A seminar walk through one designed minibinder and its fungal target, one substitution at a time

Our target is the NADH:ubiquinone oxidoreductase intermediate-associated protein 30 domain-containing protein from leotiomyceta, a large group of fungi. Proteins of this family are known for helping to assemble mitochondrial complex I. The sequence here may be a single domain of the full protein.

Target sequence: MTPASQRFLFGGDQRWSPTNWTSSDDRVRGGSSYSTLTILPNNTVRLHGHLDITTLGGAGFASQRTTDDLSWDLSDADGLELDIAGSDGKVYTLVLKDRLLPKQPDGREQSTISWEYDFRTGERTILRVRWGDLRPTYRGREVDADPLDLRNVKRISIMVRSFFGRQEGDFLLDIASIAAFRRNQLA

The binder is a 65-residue minibinder built from two long helices joined by a short loop.

Starting binder sequence: MTKDEKYDKEFDKLNKEENKLQKQLIDLLKKEDEPNFEKKEEKIVKKIIEVGRKYRKAYKKYLGI

Modelled complex:
Amino acid sequence: MTPASQRFLFGGDQRWSPTNWTSSDDRVRGGSSYSTLTILPNNTVRLHGHLDITTLGGAGFASQRTTDDLSWDLSDADGLELDIAGSDGKVYTLVLKDRLLPKQPDGREQSTISWEYDFRTGERTILRVRWGDLRPTYRGREVDADPLDLRNVKRISIMVRSFFGRQEGDFLLDIASIAAFRRNQLA
Amino acid sequence: MTKDEKYDKEFDKLNKEENKLQKQLIDLLKKEDEPNFEKKEEKIVKKIIEVGRKYRKAYKKYLGI
């Protein structure tokens, strides 16, 4: 239980389903990284795979993202809370999008603004990410943007990336839950 | 103040501290040829781990475990 009210999006009082998640790795850009999301006991998932930086010259990423049939109205929440059950100590990135564009004829996704939060955890921890902690980026660069449209969150992703070659190799992040939280405040 | 409100304030304090440390770490990771990189990284990571331990301790106490 958390210290205020919360609504589980994944895990907690909801079962994780692998059919709600799919990979989005640098292989679509000719890279060799891959990710897998595996259901563990106790309603926990493992994001794992391999981050390759050799094929793209020091660049690389792997991610798991929610499928396009999912969307959320999070306007009644103050942020997301991630219950990280285990980590290899790499930096991971929470990514939200409030807009998706049709795929190009060759099947490639079109770029939209990503709302990012980079984090590193050692042992198990609870991580709260408020909407104001998210950084808007477009094609890898921080941009000025209107606020994230909380009524229309269209994608949630967890990504591992190279940070210019600073990290690479097999990766592992265990997530017990993702929830929207709302702070209690005194009147 | 209710139990929920008391612990929410403590969690908020710890989350703000962690967010600041995460930003410091990411800023460090983006620097090319930073002098004493390994020592600087170790200091930030130690602080992140300590905040995580404090948060987990408070979280367990809130749940009564």

Everything that follows, structures and outcomes alike, is computed by a structure prediction model, and none of it has been tested at the bench.

The site lies mainly on the target's strands, around Tyr117 to Phe119 and Thr125 to Arg130, with the loop from Arg120 to Arg124 between them. Further loops bring in Phe163, Arg166 and Arg183. Two features stand out: many arginines, and greasy or aromatic patches such as Ile126 and Phe119. Acidic side chains on the binder can pair with the arginines, and nonpolar ones can cover the patches. In each round, substitutions are made on the best design so far, which I call the template.

The opening round makes two substitutions in helix 1, Asn19 to Val and Gln22 to Tyr. In the template, Asn19 hydrogen-bonds to the target's Tyr117 and Asp133, while Gln22 lies against Phe119 and bonds to the backbone of Arg120. The predicted effect is negative, and the template stays. The model gives no reliable placement for the variant, so its new contacts can't be read. Valine's side chain cannot hydrogen-bond, which may contribute, but the pair is tested together and the blame can't be divided.

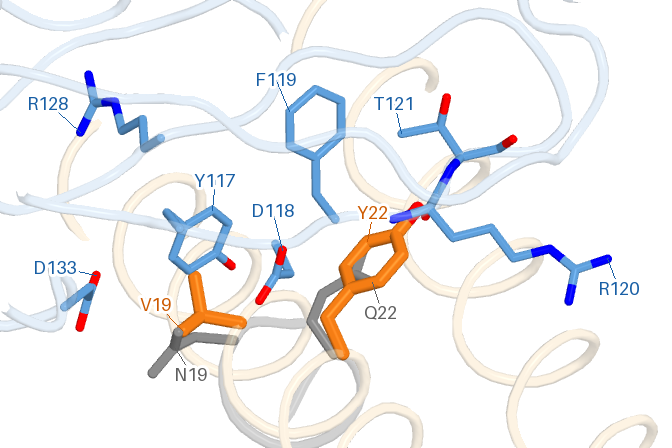
Asn19 to Val and Gln22 to Tyr, laid onto the earlier pose near the target's Tyr117, Phe119, Arg120 and Asp133, with old side chains gray, new ones orange and target residues blue. The close-ups each come from a single predicted structure, whose polar contacts are dashed; only those that persist from model to model count as bonds in the text.

Now helix 2, and Tyr55 to Met. Tyr55 rests on the target's Ile126. The substitution is predicted to destabilize the complex, so the template is unchanged. Again the placement is too uncertain to interpret. One possibility is that methionine, lacking tyrosine's ring and hydroxyl, is a poorer partner here.

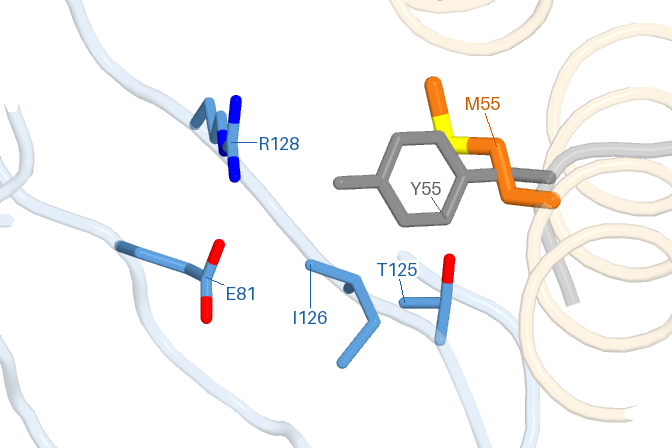
Tyr55 to Met, shown with the target's Glu81, Thr125, Ile126 and Arg128.

Near the end of helix 2 comes Lys60 to Glu. Lys60 has no steady contact with the target. The predicted effect is strongly positive, and Glu60 enters the template. Yet the glutamate makes no steady contact either. Elsewhere, Lys30 gains Phe164 and Arg56 gains Ile126, while Ile26 lets go of Val91. These small shifts don't explain so large a gain. A negative charge may simply suit a surface this rich in arginine better than a positive one.

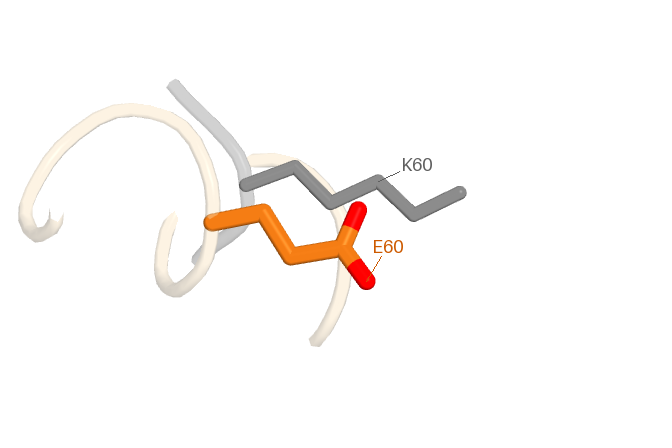
Lys60 to Glu, with no target residue close enough to be drawn.

At the end of helix 1 we try Leu29 to Trp. Leu29 sits against the target's Phe163 and Arg166, and its backbone hydrogen-bonds to Arg166. The change is predicted to be advantageous, and Trp29 is carried forward. The backbone bond survives, and the side chain now also reaches Val91 and Gln167. Tryptophan's large aromatic surface probably covers more of this patch than leucine can.

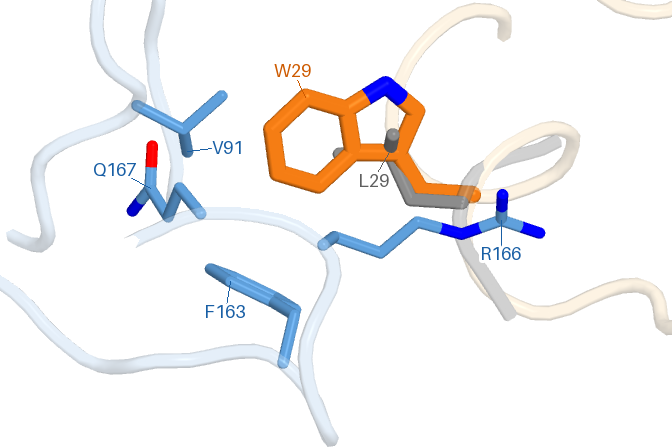
Leu29 to Trp, shown with the target's Val91, Phe163, Arg166 and Gln167.

Asn15 to Asp is a change of charge in the middle of helix 1. Asn15 lies along the target's Arg128 and hydrogen-bonds to its backbone. The prediction is neutral, and the template keeps asparagine. Asp15 forms salt bridges with Arg128 and Arg130 but gives up that hydrogen bond, and Phe11 loses its contact with Pro3. The gain in charge pairing may be offset by these losses.

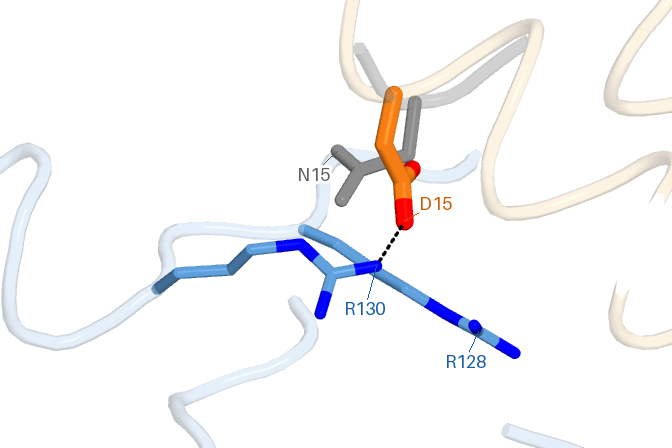
Asn15 to Asp, shown with the target's Arg128 and Arg130.

Close to the start of helix 1, the substitution is Glu5 to Arg. Glu5 only grazes the target's Asn184. The predicted effect is negative, and glutamate stays. Arg5 does find partners, bonding to the backbone of Leu186 and resting on Ala187. But Asp8 loses its salt bridge with Arg183, Asn15 its contact with Arg128, and Arg56 its bond to the backbone of Arg124. Another positive charge beside an arginine-rich surface is a likely handicap.

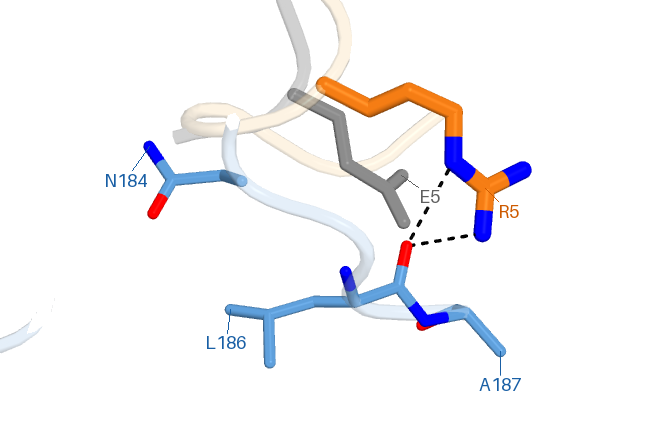
Glu5 to Arg, shown with the target's Asn184, Leu186 and Ala187.

Glu18 to Asn removes a charge from helix 1. Glu18 has only light contact with the target's Tyr117, Thr121, Ile126 and Leu127. The round is predicted to stabilize the complex, and Asn18 joins the template. It hydrogen-bonds to Tyr117, although Asp8 loses its contacts with Arg183 and Phe11 its contact with Pro3. A neutral, polar amide seems a better match for the tyrosine than a carboxylate that made no firm contact.

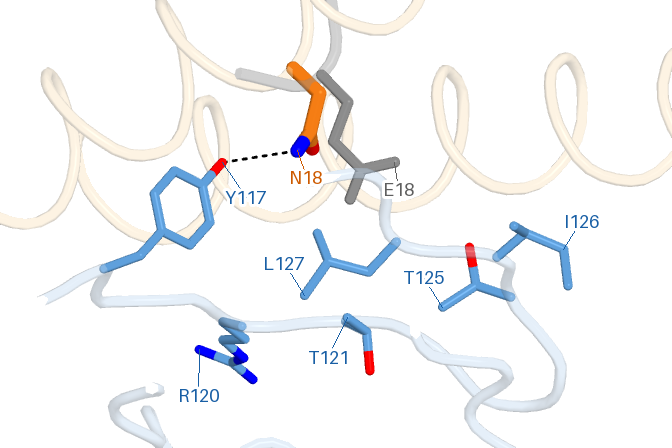
Glu18 to Asn, shown with the target's Tyr117, Thr121, Ile126 and Leu127.

Two substitutions come together in the following round: Lys31 to Gln in the loop and Tyr55 to Leu in helix 2. Lys31 holds the target's Arg166 through its backbone. Tyr55 now hydrogen-bonds to Glu81 and Arg128 and covers Ile126. The pair is predicted to be tolerated, with no clear change, and the template stands. Gln31 keeps the backbone bond, while Leu55 has only light contact with Thr125 and Ile126. New contacts from Phe11 to Ile126, Asn19 to Tyr117 and the backbone of Gly52 to Thr125 may make up for what Tyr55 gave, and for a lost bond from Arg56 to the backbone of Arg124.

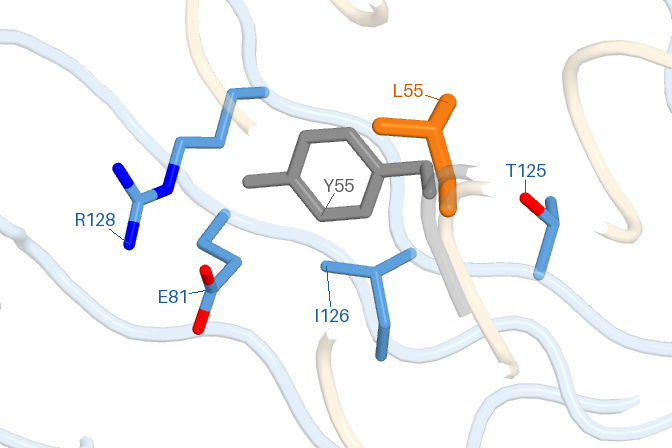
Tyr55 to Leu, shown with the target's Glu81, Thr125, Ile126 and Arg128.

Next is Arg56 to Lys, a swap that keeps the positive charge. Arg56 forms a salt bridge with the target's Asp83, hydrogen-bonds to the backbone of Arg124, and lies across Arg124, Thr125 and Ile126. The substitution is predicted to be severely damaging, and arginine remains. Lys56 has only a faint contact with Arg124. Charge alone is apparently not enough; arginine's larger head group can bond to more partners at once.

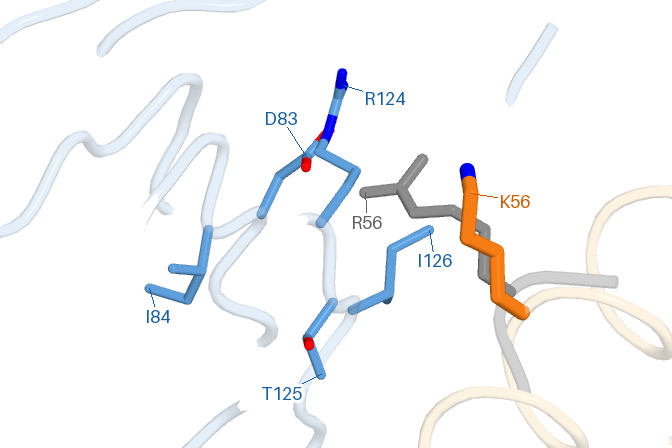
Arg56 to Lys, shown with the target's Asp83, Ile84, Arg124, Thr125 and Ile126.

Another pair follows: Asp12 to Glu in helix 1 and Tyr55 to Met in helix 2. Asp12 forms a salt bridge with the target's Arg183, and Tyr55 has the contacts just described. The predicted effect is positive, and both substitutions enter the template. Glu12 now pairs with Arg128, Arg130 and Arg183, while Met55 only lightly touches Thr125 and Ile126. Asp8 regains Arg183 and Phe11 gains Ile126, though Arg56 loses its bond to the backbone of Arg124. Glutamate's longer side chain, reaching three arginines, is the likelier source of the gain, but this round can't separate the two. Met55 on its own fared poorly on an earlier template.

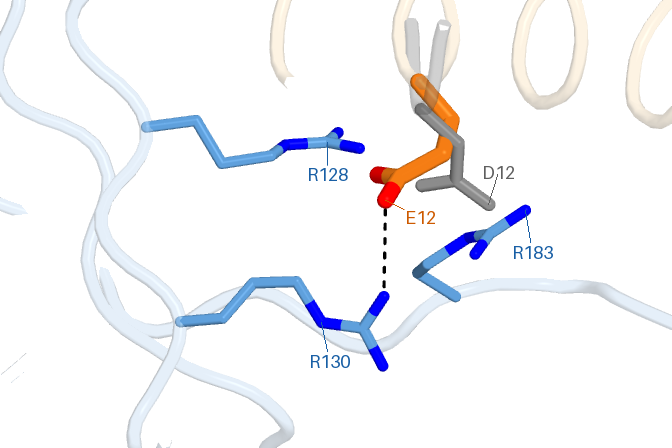
Asp12 to Glu, shown with the target's Arg128, Arg130 and Arg183.

Back at position 19, we take Asn19 to Ser. Asn19 hydrogen-bonds to the target's Tyr117 and Asp133. The predicted effect is neutral, and asparagine stays. Ser19 keeps the bond to Asp133 but not the one to Tyr117, which Gln22 now touches instead. A small polar side chain seems able to do enough of the job here.

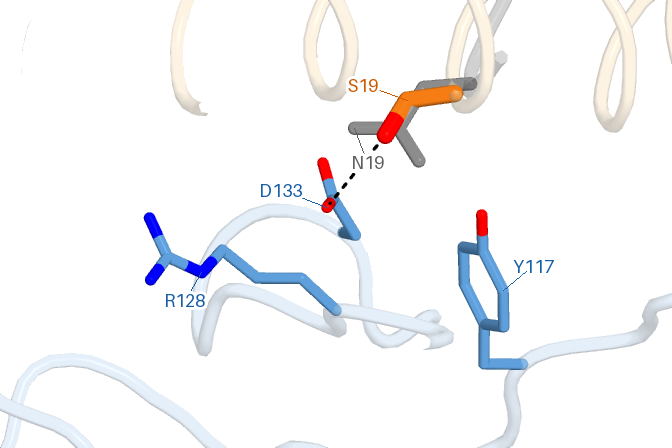
Asn19 to Ser, shown with the target's Tyr117, Arg128 and Asp133.

Arg56 to His is paired with Tyr59 to Phe. In the current template, Arg56 forms a salt bridge with the target's Asp83, bonds to the backbone of Ile84 and Thr125, and covers Arg124, Thr125 and Ile126. Tyr59 rests on Ile126. The pair is predicted to destabilize the complex strongly, and the template is kept. His56 holds only Arg124, whereas Phe59 keeps Ile126. The lost arginine contacts are the probable cause, in line with the lysine result, though Phe59 isn't tested alone.

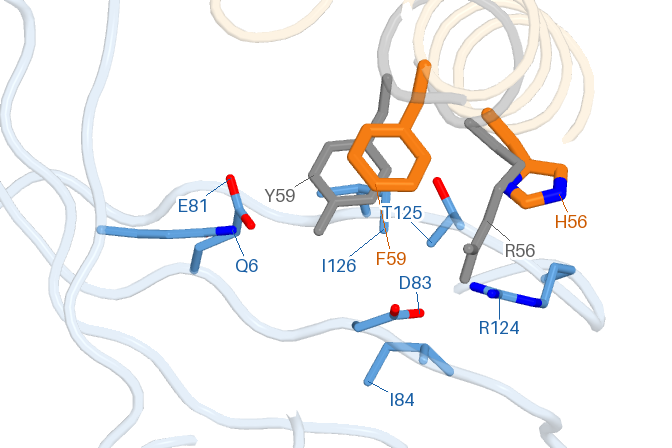
Arg56 to His and Tyr59 to Phe, shown with the target's Asp83, Ile84, Arg124, Thr125 and Ile126.

The next pair is Lys31 to Arg and Val45 to Phe. Lys31 uses its backbone to hold the target's Arg166, and Val45 sits on Arg120. Together they are predicted to be tolerated, with no real gain, so the template stays put. Arg31 keeps the backbone bond, and Phe45 adds Thr121 to its contact with Arg120. The extra aromatic surface seems to bring little benefit.

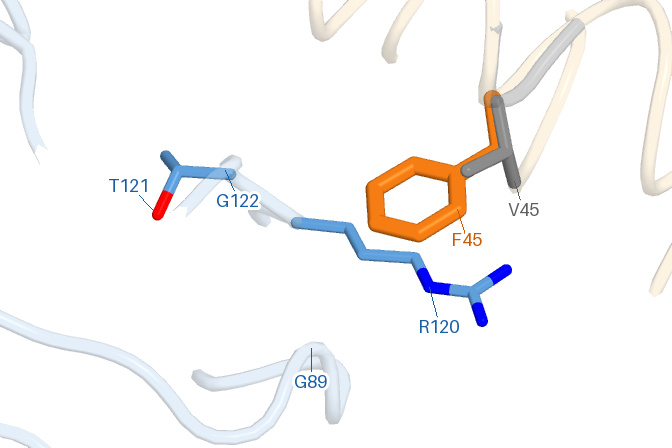
Val45 to Phe, shown with the target's Gly89, Arg120, Thr121 and Gly122.

Gln22 to Tyr now returns alone. Gln22 still lies on the target's Phe119 and bonds to the backbone of Arg120. The substitution is predicted to be highly damaging, and glutamine stays. The variant's placement is unreliable, so no new contacts can be named. Tyrosine's bulk may not fit where glutamine does.

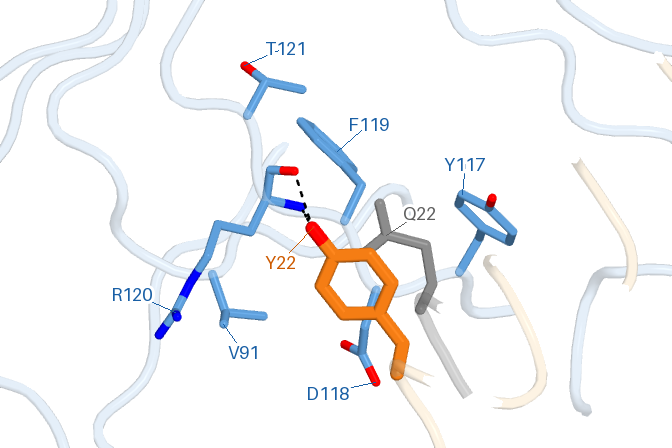
Gln22 to Tyr, shown with the target's Tyr117, Phe119, Arg120 and Thr121.

Asn15 to Phe comes with Ile49 to Val. Asn15 lies against the target's Arg128, and Ile49 barely reaches Gly122. The predicted effect is negative, and the template holds. Phe15 touches both Arg128 and Arg130, and Val49 is as distant as isoleucine was. The contacts alone don't explain the loss; perhaps a nonpolar ring is a poor substitute for a polar group beside two arginines.

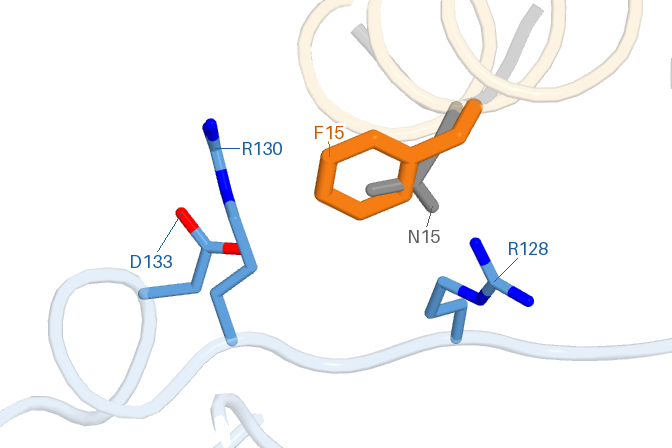
Asn15 to Phe, shown with the target's Arg128, Arg130 and Asp133.

Phe11 to Met concerns a side chain that covers the target's Ile126 and Arg128. It is predicted to be tolerated, with no clear change, and phenylalanine stays. Met11 touches the same two residues. Met55 gains contacts with both as well, while Asp8 loses its salt bridge with Arg183. Either nonpolar side chain appears to suit this spot.

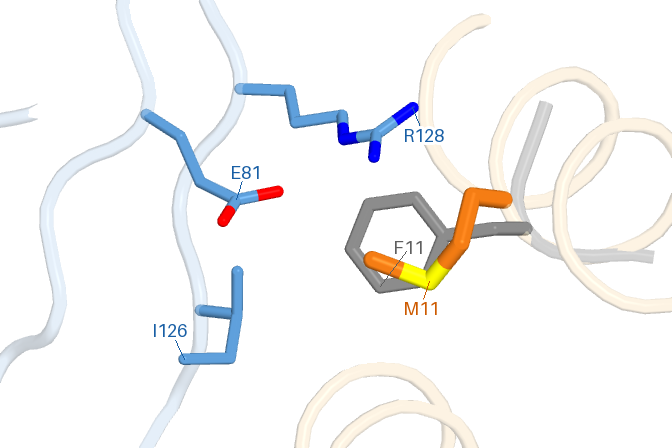
Phe11 to Met, shown with the target's Glu81, Ile126 and Arg128.

That completes the rounds. The overall best is the template set by Asp12 to Glu with Tyr55 to Met, which also carries Glu18 to Asn, Leu29 to Trp and Lys60 to Glu. It is predicted to be far better than the starting design.

Final binder sequence: MTKDEKYDKEFEKLNKENNKLQKQLIDLWKKEDEPNFEKKEEKIVKKIIEVGRKMRKAYEKYLGI

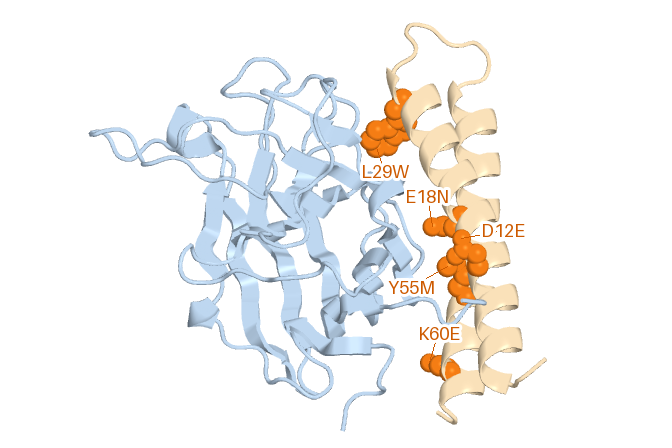
The whole final complex, with the target pale blue, the binder pale orange, and the side chains that differ from the start shown as orange spheres.

So what does this target want from a binder, as far as the predictions go? Above all, they favor arginine at position 56, where it meets the target's Asp83 and the strand residues beside it; lysine fails there, and histidine fails in a pair. They favor glutamine at 22, against Phe119 and the backbone of Arg120, and speak against tyrosine.

Facing the target's arginines, they favor acids: Asp8 and Glu12 toward Arg183, with Glu12 also reaching Arg128 and Arg130, and Glu41 toward Arg120. The case for Glu12 over aspartate is tied to Met55. Glu60 helps strongly, and in the final model it pairs with Arg124, a contact not seen when it was introduced. Adding positive charge at position 5 is best avoided.

Position 29 favors a broad aromatic, tryptophan, over Phe163 and Arg166. Position 11 needs a nonpolar side chain, and phenylalanine or methionine will do. Positions 18 and 19 suit small polar groups near Tyr117 and Asp133, with valine at 19 doubtful because it was tried only alongside Tyr22. Position 15 accepts asparagine or aspartate, while phenylalanine looks unfavorable, though it was tested only with Val49. Position 31 works through its backbone, so its side chain seems to matter less. Position 55 remains open, since methionine's predicted effect differs between templates and partners.